# Mutating a minibinder against a clostridial HEAT repeat protein

The target is a HEAT repeat domain-containing protein from Clostridia.

Target sequence: MTEETKLKIMNELQQHGYAINNINDLFNISHKDRKLIPYLLELLDYLSDERDKEFVVRCLGVKGFTEAIPKLLTEFKSAKNNYYRWAIANSINIIHSMTIEKELIELSSSKKYGTGRQMLVLSLGEYKSDLSLNCLVSLLNDEEVRGHALQALGKCGNPEVLSYIEMYCNSENNWIKKVAINAAKKIKRKYL

Starting binder sequence: MLVLRFLDDDDTDVVEIDDDGFIILYRFGNYVDAQVYDDDDDVELFLFKLDEDGDLELLRYYDD

A model of the two together, with the target as the first chain:
């Protein structure tokens, strides 16, 4: 992001009652600053470089910023850079909306989004529903999101999926193995 | 202080902590997202900026 663009953003933030001396201080926003959401969403239309948009999207990753969800879903679908798409999914997960299960299942199941879907897959574990659980079990067959599906199954906490998770506890891929063991531990600790 | 360095161009890595803990690191461009797992059920989330020298600056800790 250019210094001119940073100064413009900081000046406009000050006009909204949010004065900062360094652009990265925008990461200090919390649920109390939800009045900034409309301005941050307008920045996504103003900025053209997806690396600059990624910064704004990551700032929008605040638990409870559900007003941003419709725009973030649109940006996820239209993103051209996989890093930008992944960051959008990450912020959607952090916002923690509980009203978009069908959209998350659809996007998580679309292989065209590649690894950019990973954090959407993770977010399905928060729903703790049969619909999301069945989607997550199916996604274990997808290597691009397998680790995130394992993490989400552990968060879901349903003992019915233990046999699927335990298939990966001896994986030759170290991070898959660690996530599978941790997910199985979480479920057993909760129900055993 | 934990110093995180990537040896290869992998975008996901695991760093073991002690006997039971581990960190999952996602590197995407100039950002590193860290998910810290311990023996408890909670996962701590961190966002770092990766500088040109490979050093990490903490940008956000995601407080539940």
């Amino acid at each position: 992001m250019t210094e001119e663009t940073k100064l413009k953003i900081m000046n406009e933030l000050q006009q909204h009652g949010y004065a900062i001396n360094n652009i990265n201080d925008l990461f200090n926003i919390s649920h109390k600053d939800r009045k900034l959401i409309p301005y941050l969403l307008e920045l996504l239309d103003y900025l053209s470089d997806e690396r600059d948009k990624e910064f704004v999207v990551r700032c929008l990753g605040v638990k409870g910023f559900t007003e941003a969800i419709p725009k973030l879903l649109t940006e996820f679908k239209s993103a051209k850079n996989n890093y930008y798409r992944w960051a959008i999914a990450n912020s959607i997960n952090i916002i923690h909306s509980m009203t978009i299960e069908k959209e998350l299942i659809e996007l998580s199941s679309s292989k065209k989004y590649g690894t950019g879907r990973q954090m959407l897959v993770l977010s399905l574990g928060e729903y703790k529903s049969d619909l999301s659980l069945n989607c997550l079990v199916s996604l274990l067959n997808d290597e691009e999101v397998r680790g995130h599906a394992l993490q989400a199954l552990g968060k879901c906490g349903n003992p019915e999926v233990l046999s699927y998770i335990e298939m990966y506890c001896n994986s030759e891929n170290n991070w898959i193995k660690k996530v599978a063991i941790n997910a199985a531990k979480k479920i057993k600790r909760k129900y055993l | 202080m934990l110093v995180l360095r990537f040896l290869d161009d992998d975008d996901t890595d695991v760093v073991e902590i002690d006997d039971d803990g581990f960190i999952i690191l996602y590197r995407f461009g100039n950002y590193v997202d860290a998910q810290v797992y311990d023996d408890d059920d909670d996962v701590e989330l961190f966002l770092f900026k990766l500088d040109e020298d490979g050093d990490l600056e903490l940008l956000r800790y995601y407080d539940d």

Every structure and outcome described here is a computational prediction, not a measurement.

## I24A + D38H + L59K

I24A + D38H + L59K is inferior by the score to the starting design, which remains the incumbent. In that design, binder I24 rests against target W175, L59 lies on target N24 and F27, and D38 only grazes target N182. The variant cannot be placed reliably on the target. Shrinking one hydrophobic side chain and making another charged could each cost packing.

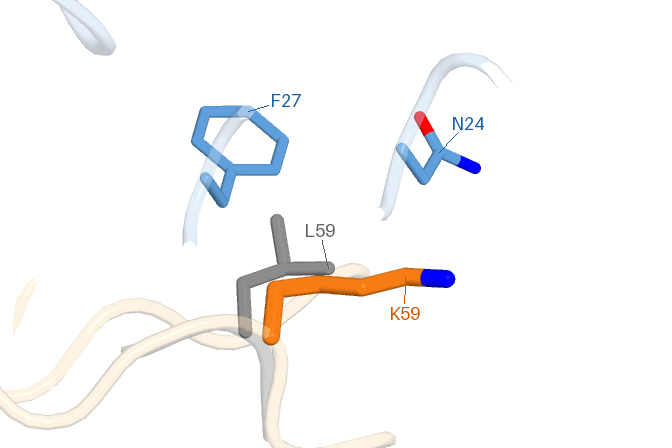
Binder L59K beside target N24 and F27, with the old side chain in gray, the new one in orange and target residues in blue. Throughout, dashed lines are the polar contacts of just the one model drawn; a bond that most other predictions lack is treated as absent in the text.

## Q35T + L59Y + R60V

By the score, Q35T + L59Y + R60V is far inferior. The incumbent's Q35 hydrogen-bonds to target Q151. Its R60, next to L59 on strand 6, leans on target F27 and hydrogen-bonds to the backbone of target F27, R58 and G61. No dependable arrangement emerges for the variant, but a valine side chain cannot make those bonds, and threonine may be too short to replace glutamine.

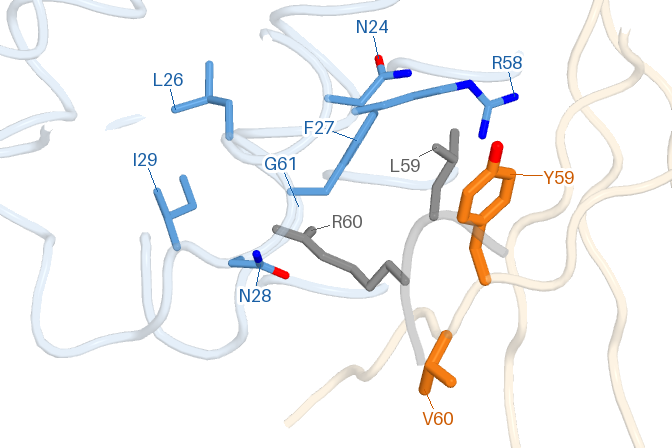
Binder R60V and L59Y, overlaid on the incumbent's pose, near target N24, F27, R58 and G61.

## F22V + R60Y

F22V + R60Y also proves far inferior by the score. Binder F22, on strand 3, normally lies against target K178 and N182, and valine offers much less surface. Tyrosine at binder position 60 lacks arginine's charge and flexible reach. Either loss could matter, though the variant's placement is too uncertain to tell.

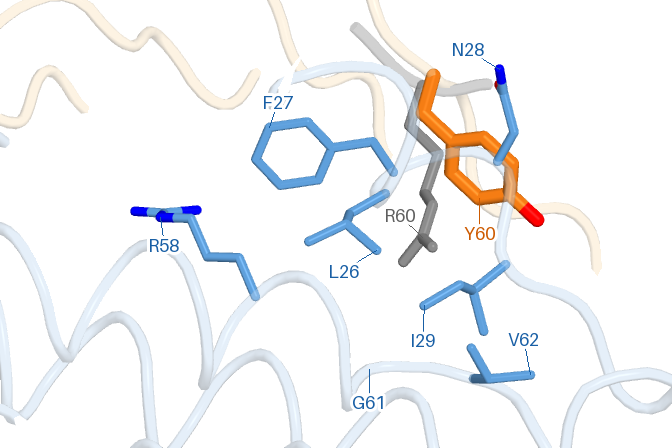
Binder R60Y with target F27, R58 and G61.

## V14N + R60M

With V14N + R60M, the design is far inferior by the score. Asparagine puts a polar group where binder V14 meets the ring of target W175. Methionine preserves much of binder R60's length but cannot donate hydrogen bonds. Length alone may therefore be insufficient, although there is no trustworthy model of the new contacts.

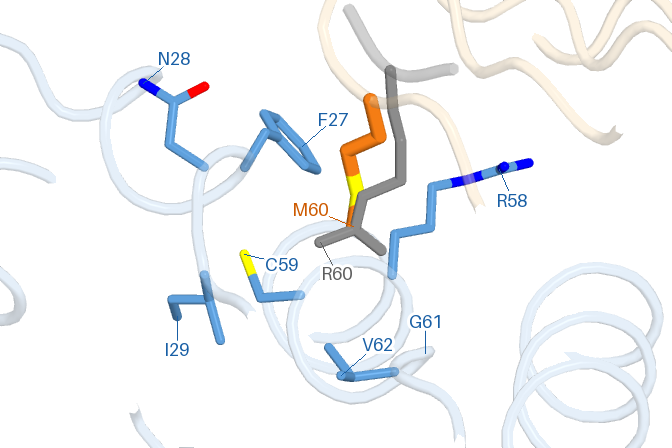
Binder R60M near target F27 and the stretch from R58 to V62.

## T12W + G29F + L47W

The aromatic trio T12W + G29F + L47W comes out far inferior by the score. In the incumbent, T12 touches target W175, loop residue G29 brushes target Y83, and L47 sits against target F27 and R58. The variant finds no clear position. Large rings may crowd these sites, and replacing glycine may strain the loop.

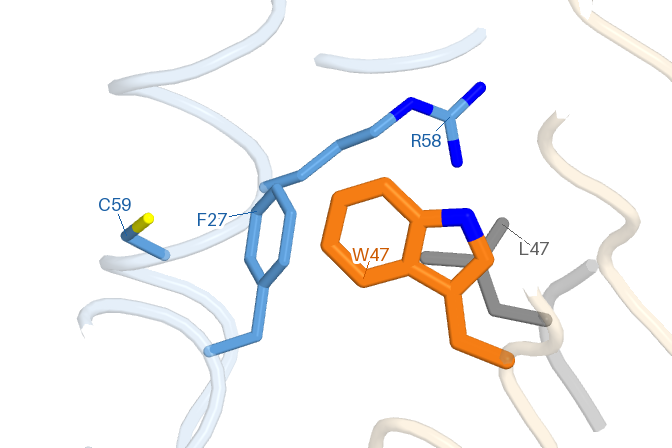
Binder L47W beside target F27, R58 and C59.

## F28V + R60E

F28V + R60E is far inferior to the incumbent by the score. Binder F28 contacts target Y83 and W86, which valine may struggle to reach. Glutamate at binder position 60 brings a negative charge toward backbone carbonyls that favor hydrogen-bond donors. Both explanations are inferences, since the altered complex is poorly defined.

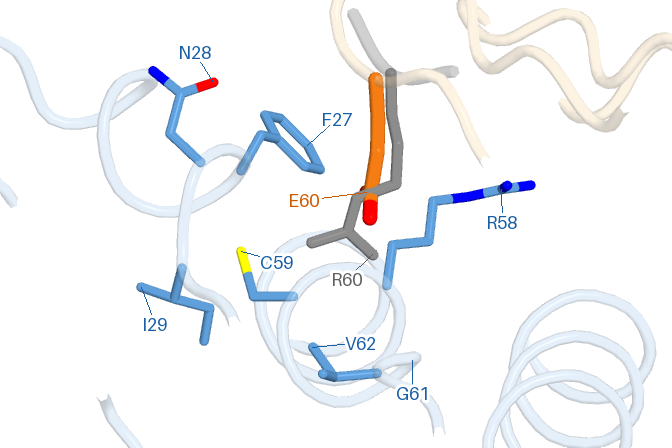
Binder R60E with target F27, R58 and G61.

## V14H + E16H + R60T

The score rates V14H + E16H + R60T inferior. On strand 2, binder V14 touches target W175, while E16 forms a salt bridge with target K178. Histidines make the first site more polar and remove the second's negative charge, and threonine is probably too short for binder R60's bonds to the target backbone. Where this variant sits is unclear.

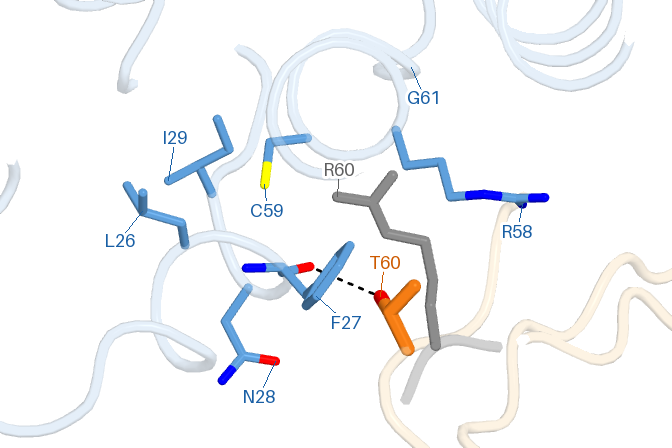
Binder R60T near target F27, R58 and G61.

## Y26L + K49F + R60K

Y26L + K49F + R60K is about level by the score, so the incumbent stays. Binder L26 keeps tyrosine's contact with target W86 but gives up its packing on H148 and its hydrogen bonds to H148 and Q151. Binder K49 hardly reached target N24, and F49 has no stable partner. Elsewhere, binder D10 picks up target Y83.

Binder K60 retains only the hydrogen bond to the backbone of target G61. This suggests that another long, positive donor can cover the essential part of arginine's job.

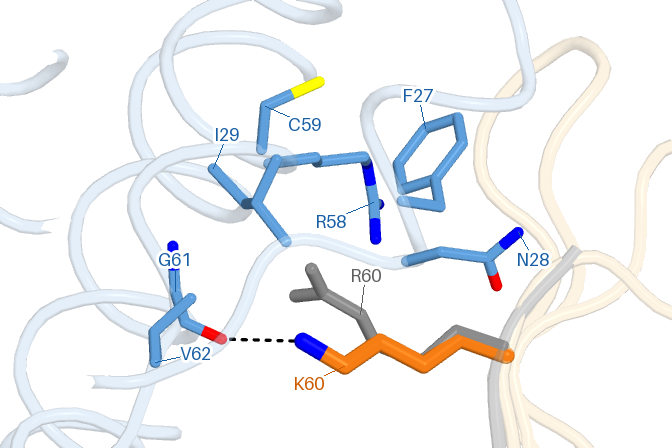
Binder R60K alongside target F27, R58 and G61.

## Y26F + Y31H + Y62D

Replacing three tyrosines, Y26F + Y31H + Y62D is inferior by the score. Binder position 26 loses the hydroxyl suited to bonding with target H148 and Q151. Binder Y31, which lies on target E54 and R58, becomes a smaller ring, and Y62, which covers hydrophobic target I94, becomes an acid. The new contacts are unresolved, and the three effects cannot be separated.

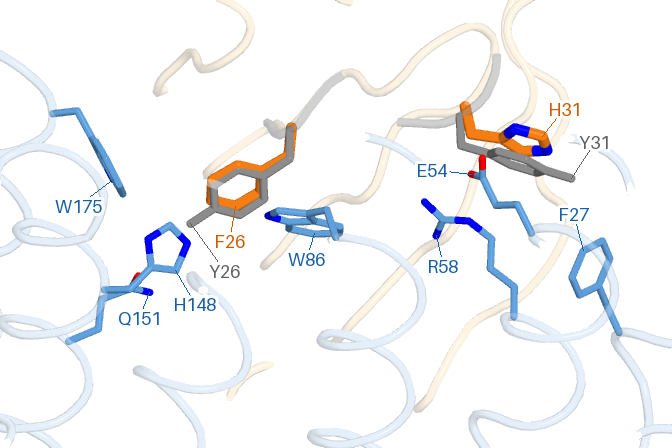
Binder Y26F and Y31H with target E54, R58, W86, H148 and Q151.

## E16Y + G29L + L47E

E16Y + G29L + L47E turns out far inferior by the score. It removes the binder's salt bridge to target K178, replaces the flexible glycine near target Y83, and puts an acid where leucine meets target F27 and R58. Glutamate might seem a good partner for that arginine, but the site may need nonpolar packing more. No reliable complex is available to check this.

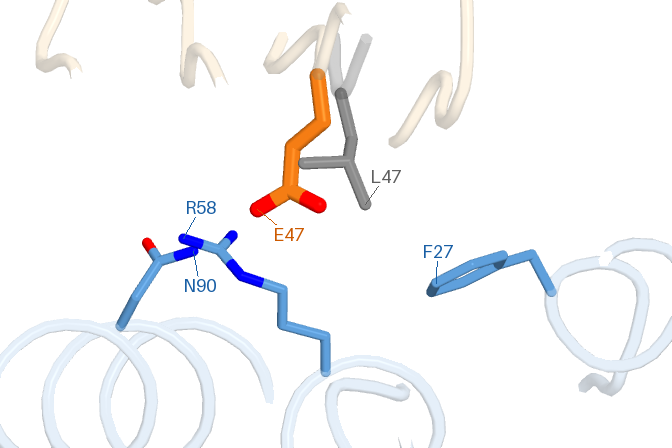
Binder L47E, superimposed on the incumbent's pose, with target F27, R58 and N90.

## E57D + Y62F

E57D + Y62F leaves the score essentially unchanged and is not adopted. Binder position 57 has no lasting target contact with either acid. Binder F62 covers target I94 as tyrosine did, suggesting that the ring matters more than the hydroxyl. Binder D10 also gains packing and a hydrogen bond with target Y83, without evident net benefit.

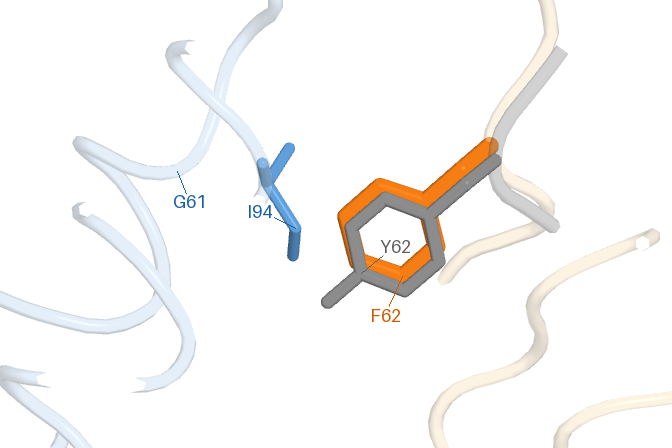
Binder Y62F beside target G61 and I94.

## F22N + Y31V + D39I

By the score, F22N + Y31V + D39I is far inferior. The binder loses the ring at 22 that meets target K178 and N182, and the ring at 31 that meets target E54 and R58. Isoleucine may also disturb the loop where binder D39 makes a backbone hydrogen bond with target R189. Lost aromatic surface is a plausible cause, though the prediction settles on no clear arrangement.

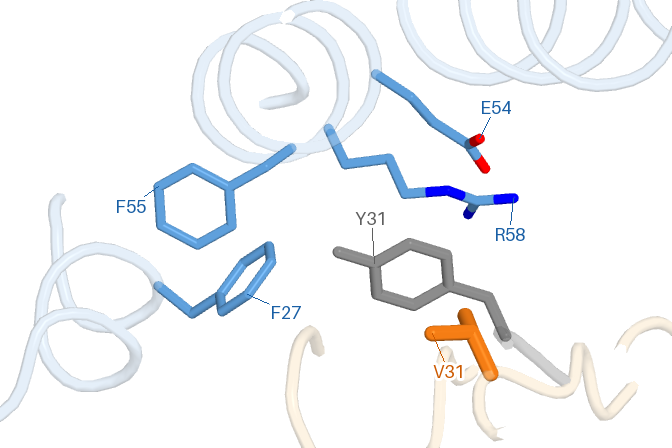
Binder Y31V, laid over the incumbent's pose, with target F27, E54, F55 and R58.

## Y26F + F28I

Y26F + F28I is far superior by the score and becomes the incumbent. Without its hydroxyl, binder F26 gives up the hydrogen bonds to target H148 and Q151, and packs against H148 and W175 instead of W86 and H148. Binder I28, also on strand 3, keeps the contacts with target Y83 and W86. Hydrogen bonds from binder D33 to target N90 and from binder R60 to the target R58 backbone disappear.

A better nonpolar fit among the target's rings may outweigh these lost bonds. Neither mutation can take sole credit, and Y26F has already appeared in an inferior variant with different partners.

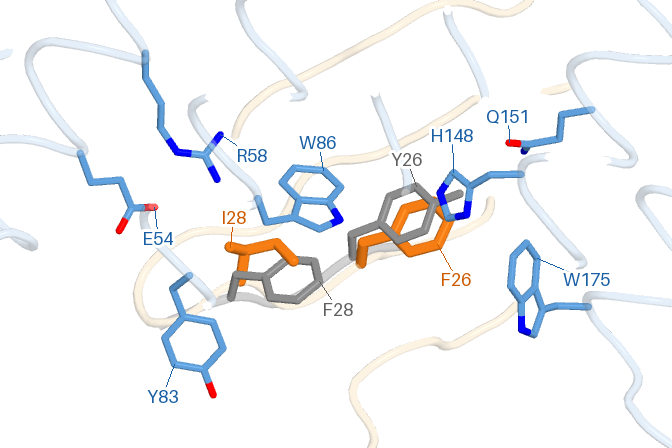
Binder Y26F and F28I among target Y83, W86, H148, Q151 and W175.

## F22W + R60G

Against the new incumbent, F22W + R60G is far inferior by the score. Binder W22 keeps target N182 but trades K178 for V179. Glycine at binder position 60 loses the hydrogen bond to target G61 and scarcely reaches F27. New packing of binder Y62 on target F27 and binder D41 on target K186 apparently cannot compensate, and the latter pair loses its backbone hydrogen bond.

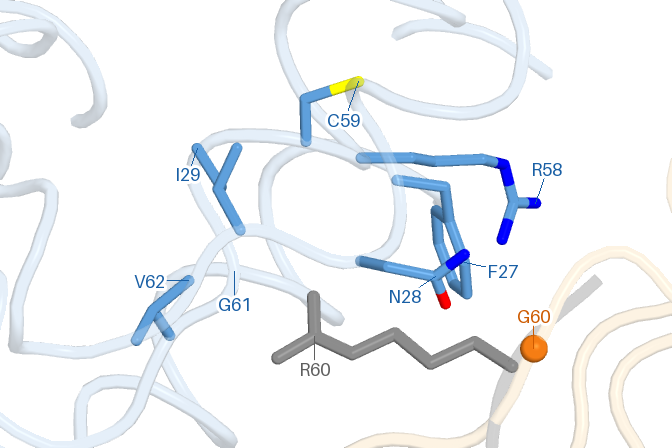
Binder R60G with target F27, R58 and G61.

## F26V + L47V + D64E

F26V + L47V + D64E yields a far inferior design by the score. Binder V26 loses contact with target H148 and W175, while V47 loses target F27 and only skims R58. Binder position 64 gives up a marginal contact with target K63, and binder Y37 stops packing against target N182. Although binder R60 gains hydrogen bonds to the target backbone, the valines probably leave too much space unfilled.

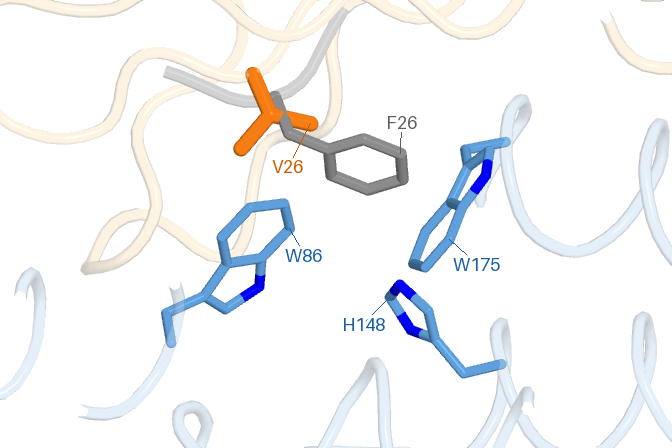
Binder F26V with target W86, H148 and W175.

## D33N + Y37F + D38T

The score rates D33N + Y37F + D38T superior, and all three mutations join the incumbent. On strand 4, binder N33 replaces the salt bridge to target R58 with a hydrogen bond and stays against W86. Binder F37 packs against target Q151 instead of hydrogen-bonding to it, and still touches N182. Binder position 38 has no steady partner before or after, while binder Y31 gains contact with target F27.

Extra packing may help, as may a lower cost of stripping water from polar groups, but no single mutation is isolated.

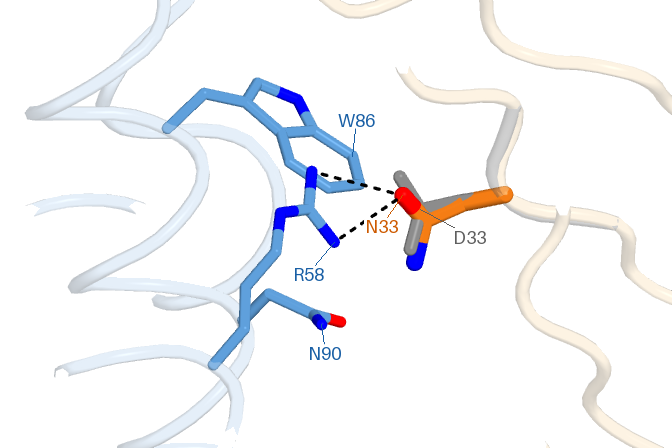
Binder D33N beside target R58, W86 and N90.

## I28K + N33D + F37Y

I28K + N33D + F37Y roughly ties by the score, leaving the incumbent in place. Binder K28 still lies against target Y83 and W86, presumably through its hydrocarbon stem. Binder D33 regains the salt bridge to target R58 and a hydrogen bond to N90, and binder Y37 again bonds to target Q151. Binder D9 and D10 gain contacts with target Y83, while Y31 loses target F27 and D41 loses its bond to target K186.

Since two adopted mutations are reversed without a net penalty, neither looks indispensable, at least alongside this lysine.

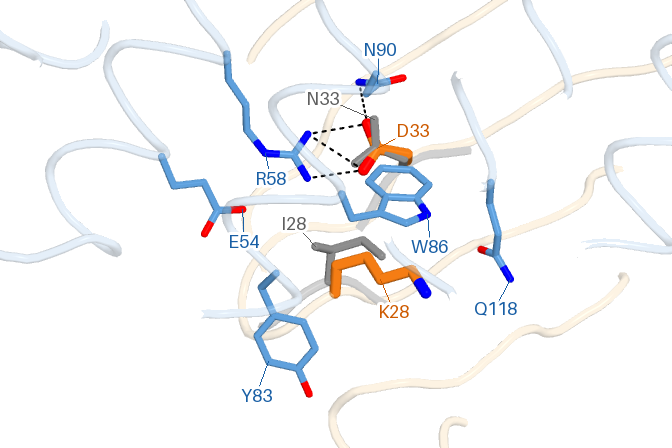
Binder I28K and N33D with target R58, Y83, W86 and N90.

## D41E + L45Q

D41E + L45Q is comparable by the score and is not carried forward. Binder E41 keeps the backbone hydrogen bond with target K186 but loses the salt bridge to R189. Binder L45 only brushed target I94, and Q45 adds equally faint contacts with target N90, N93 and M119. Binder Y31 slips off target F27, and Q35 loses its bond to target Q151. The contacts alone do not explain why these losses are tolerated.

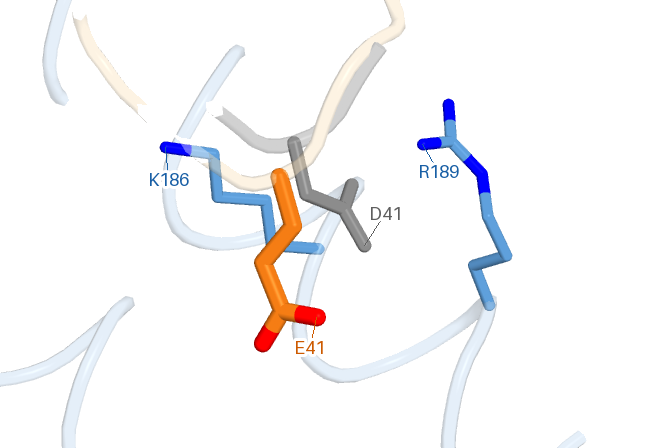
Binder D41E beside target K186 and R189.

## The resulting design: Y26F + F28I + D33N + Y37F + D38T

The best design overall carries these five mutations. It is far superior to the start by the score, and its interface is predicted with confidence.

Final binder sequence: MLVLRFLDDDDTDVVEIDDDGFIILFRIGNYVNAQVFTDDDDVELFLFKLDEDGDLELLRYYDD

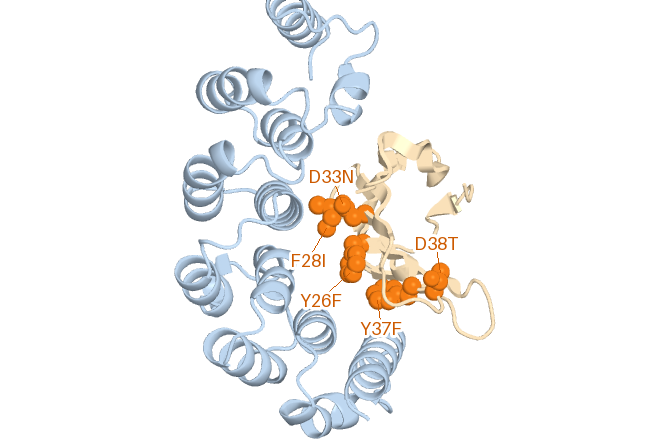
The whole complex, with the target in pale blue, the binder in pale orange and side chains that differ from the start as orange spheres.

## What this target wants from a binder

The predictions favor a sheet that presents well-sized nonpolar side chains to the target's aromatic residues. Binder T12, V14, I24 and F26 gather around target W175, I28 meets target Y83 and W86, and L47 and L59 cover target F27. Phenylalanine at 26 with isoleucine at 28 gives the largest gain, though lysine can also pack at 28. Rings appear to suit binder positions 22, 31, 37 and 62.

Among polar contacts, the clearest preference is for a long, positive donor at binder position 60, reaching the backbone of target G61. Every variant with something other than arginine or lysine there is inferior, though each carries other mutations too. Binder position 33 can meet target R58 with asparagine or aspartate. The best design also pairs binder E16 with target K178, Q35 with target Q151 and D41 with target R189, with the latter two seemingly negotiable.

The predictions argue against combinations that shrink binder positions 22, 26, 31 or 47 to valine, put tryptophan at 47, or introduce charge at 47, 59 or 62. Extra hydrogen bonds do not reliably improve predicted binding, so the models favor preserving the packing first.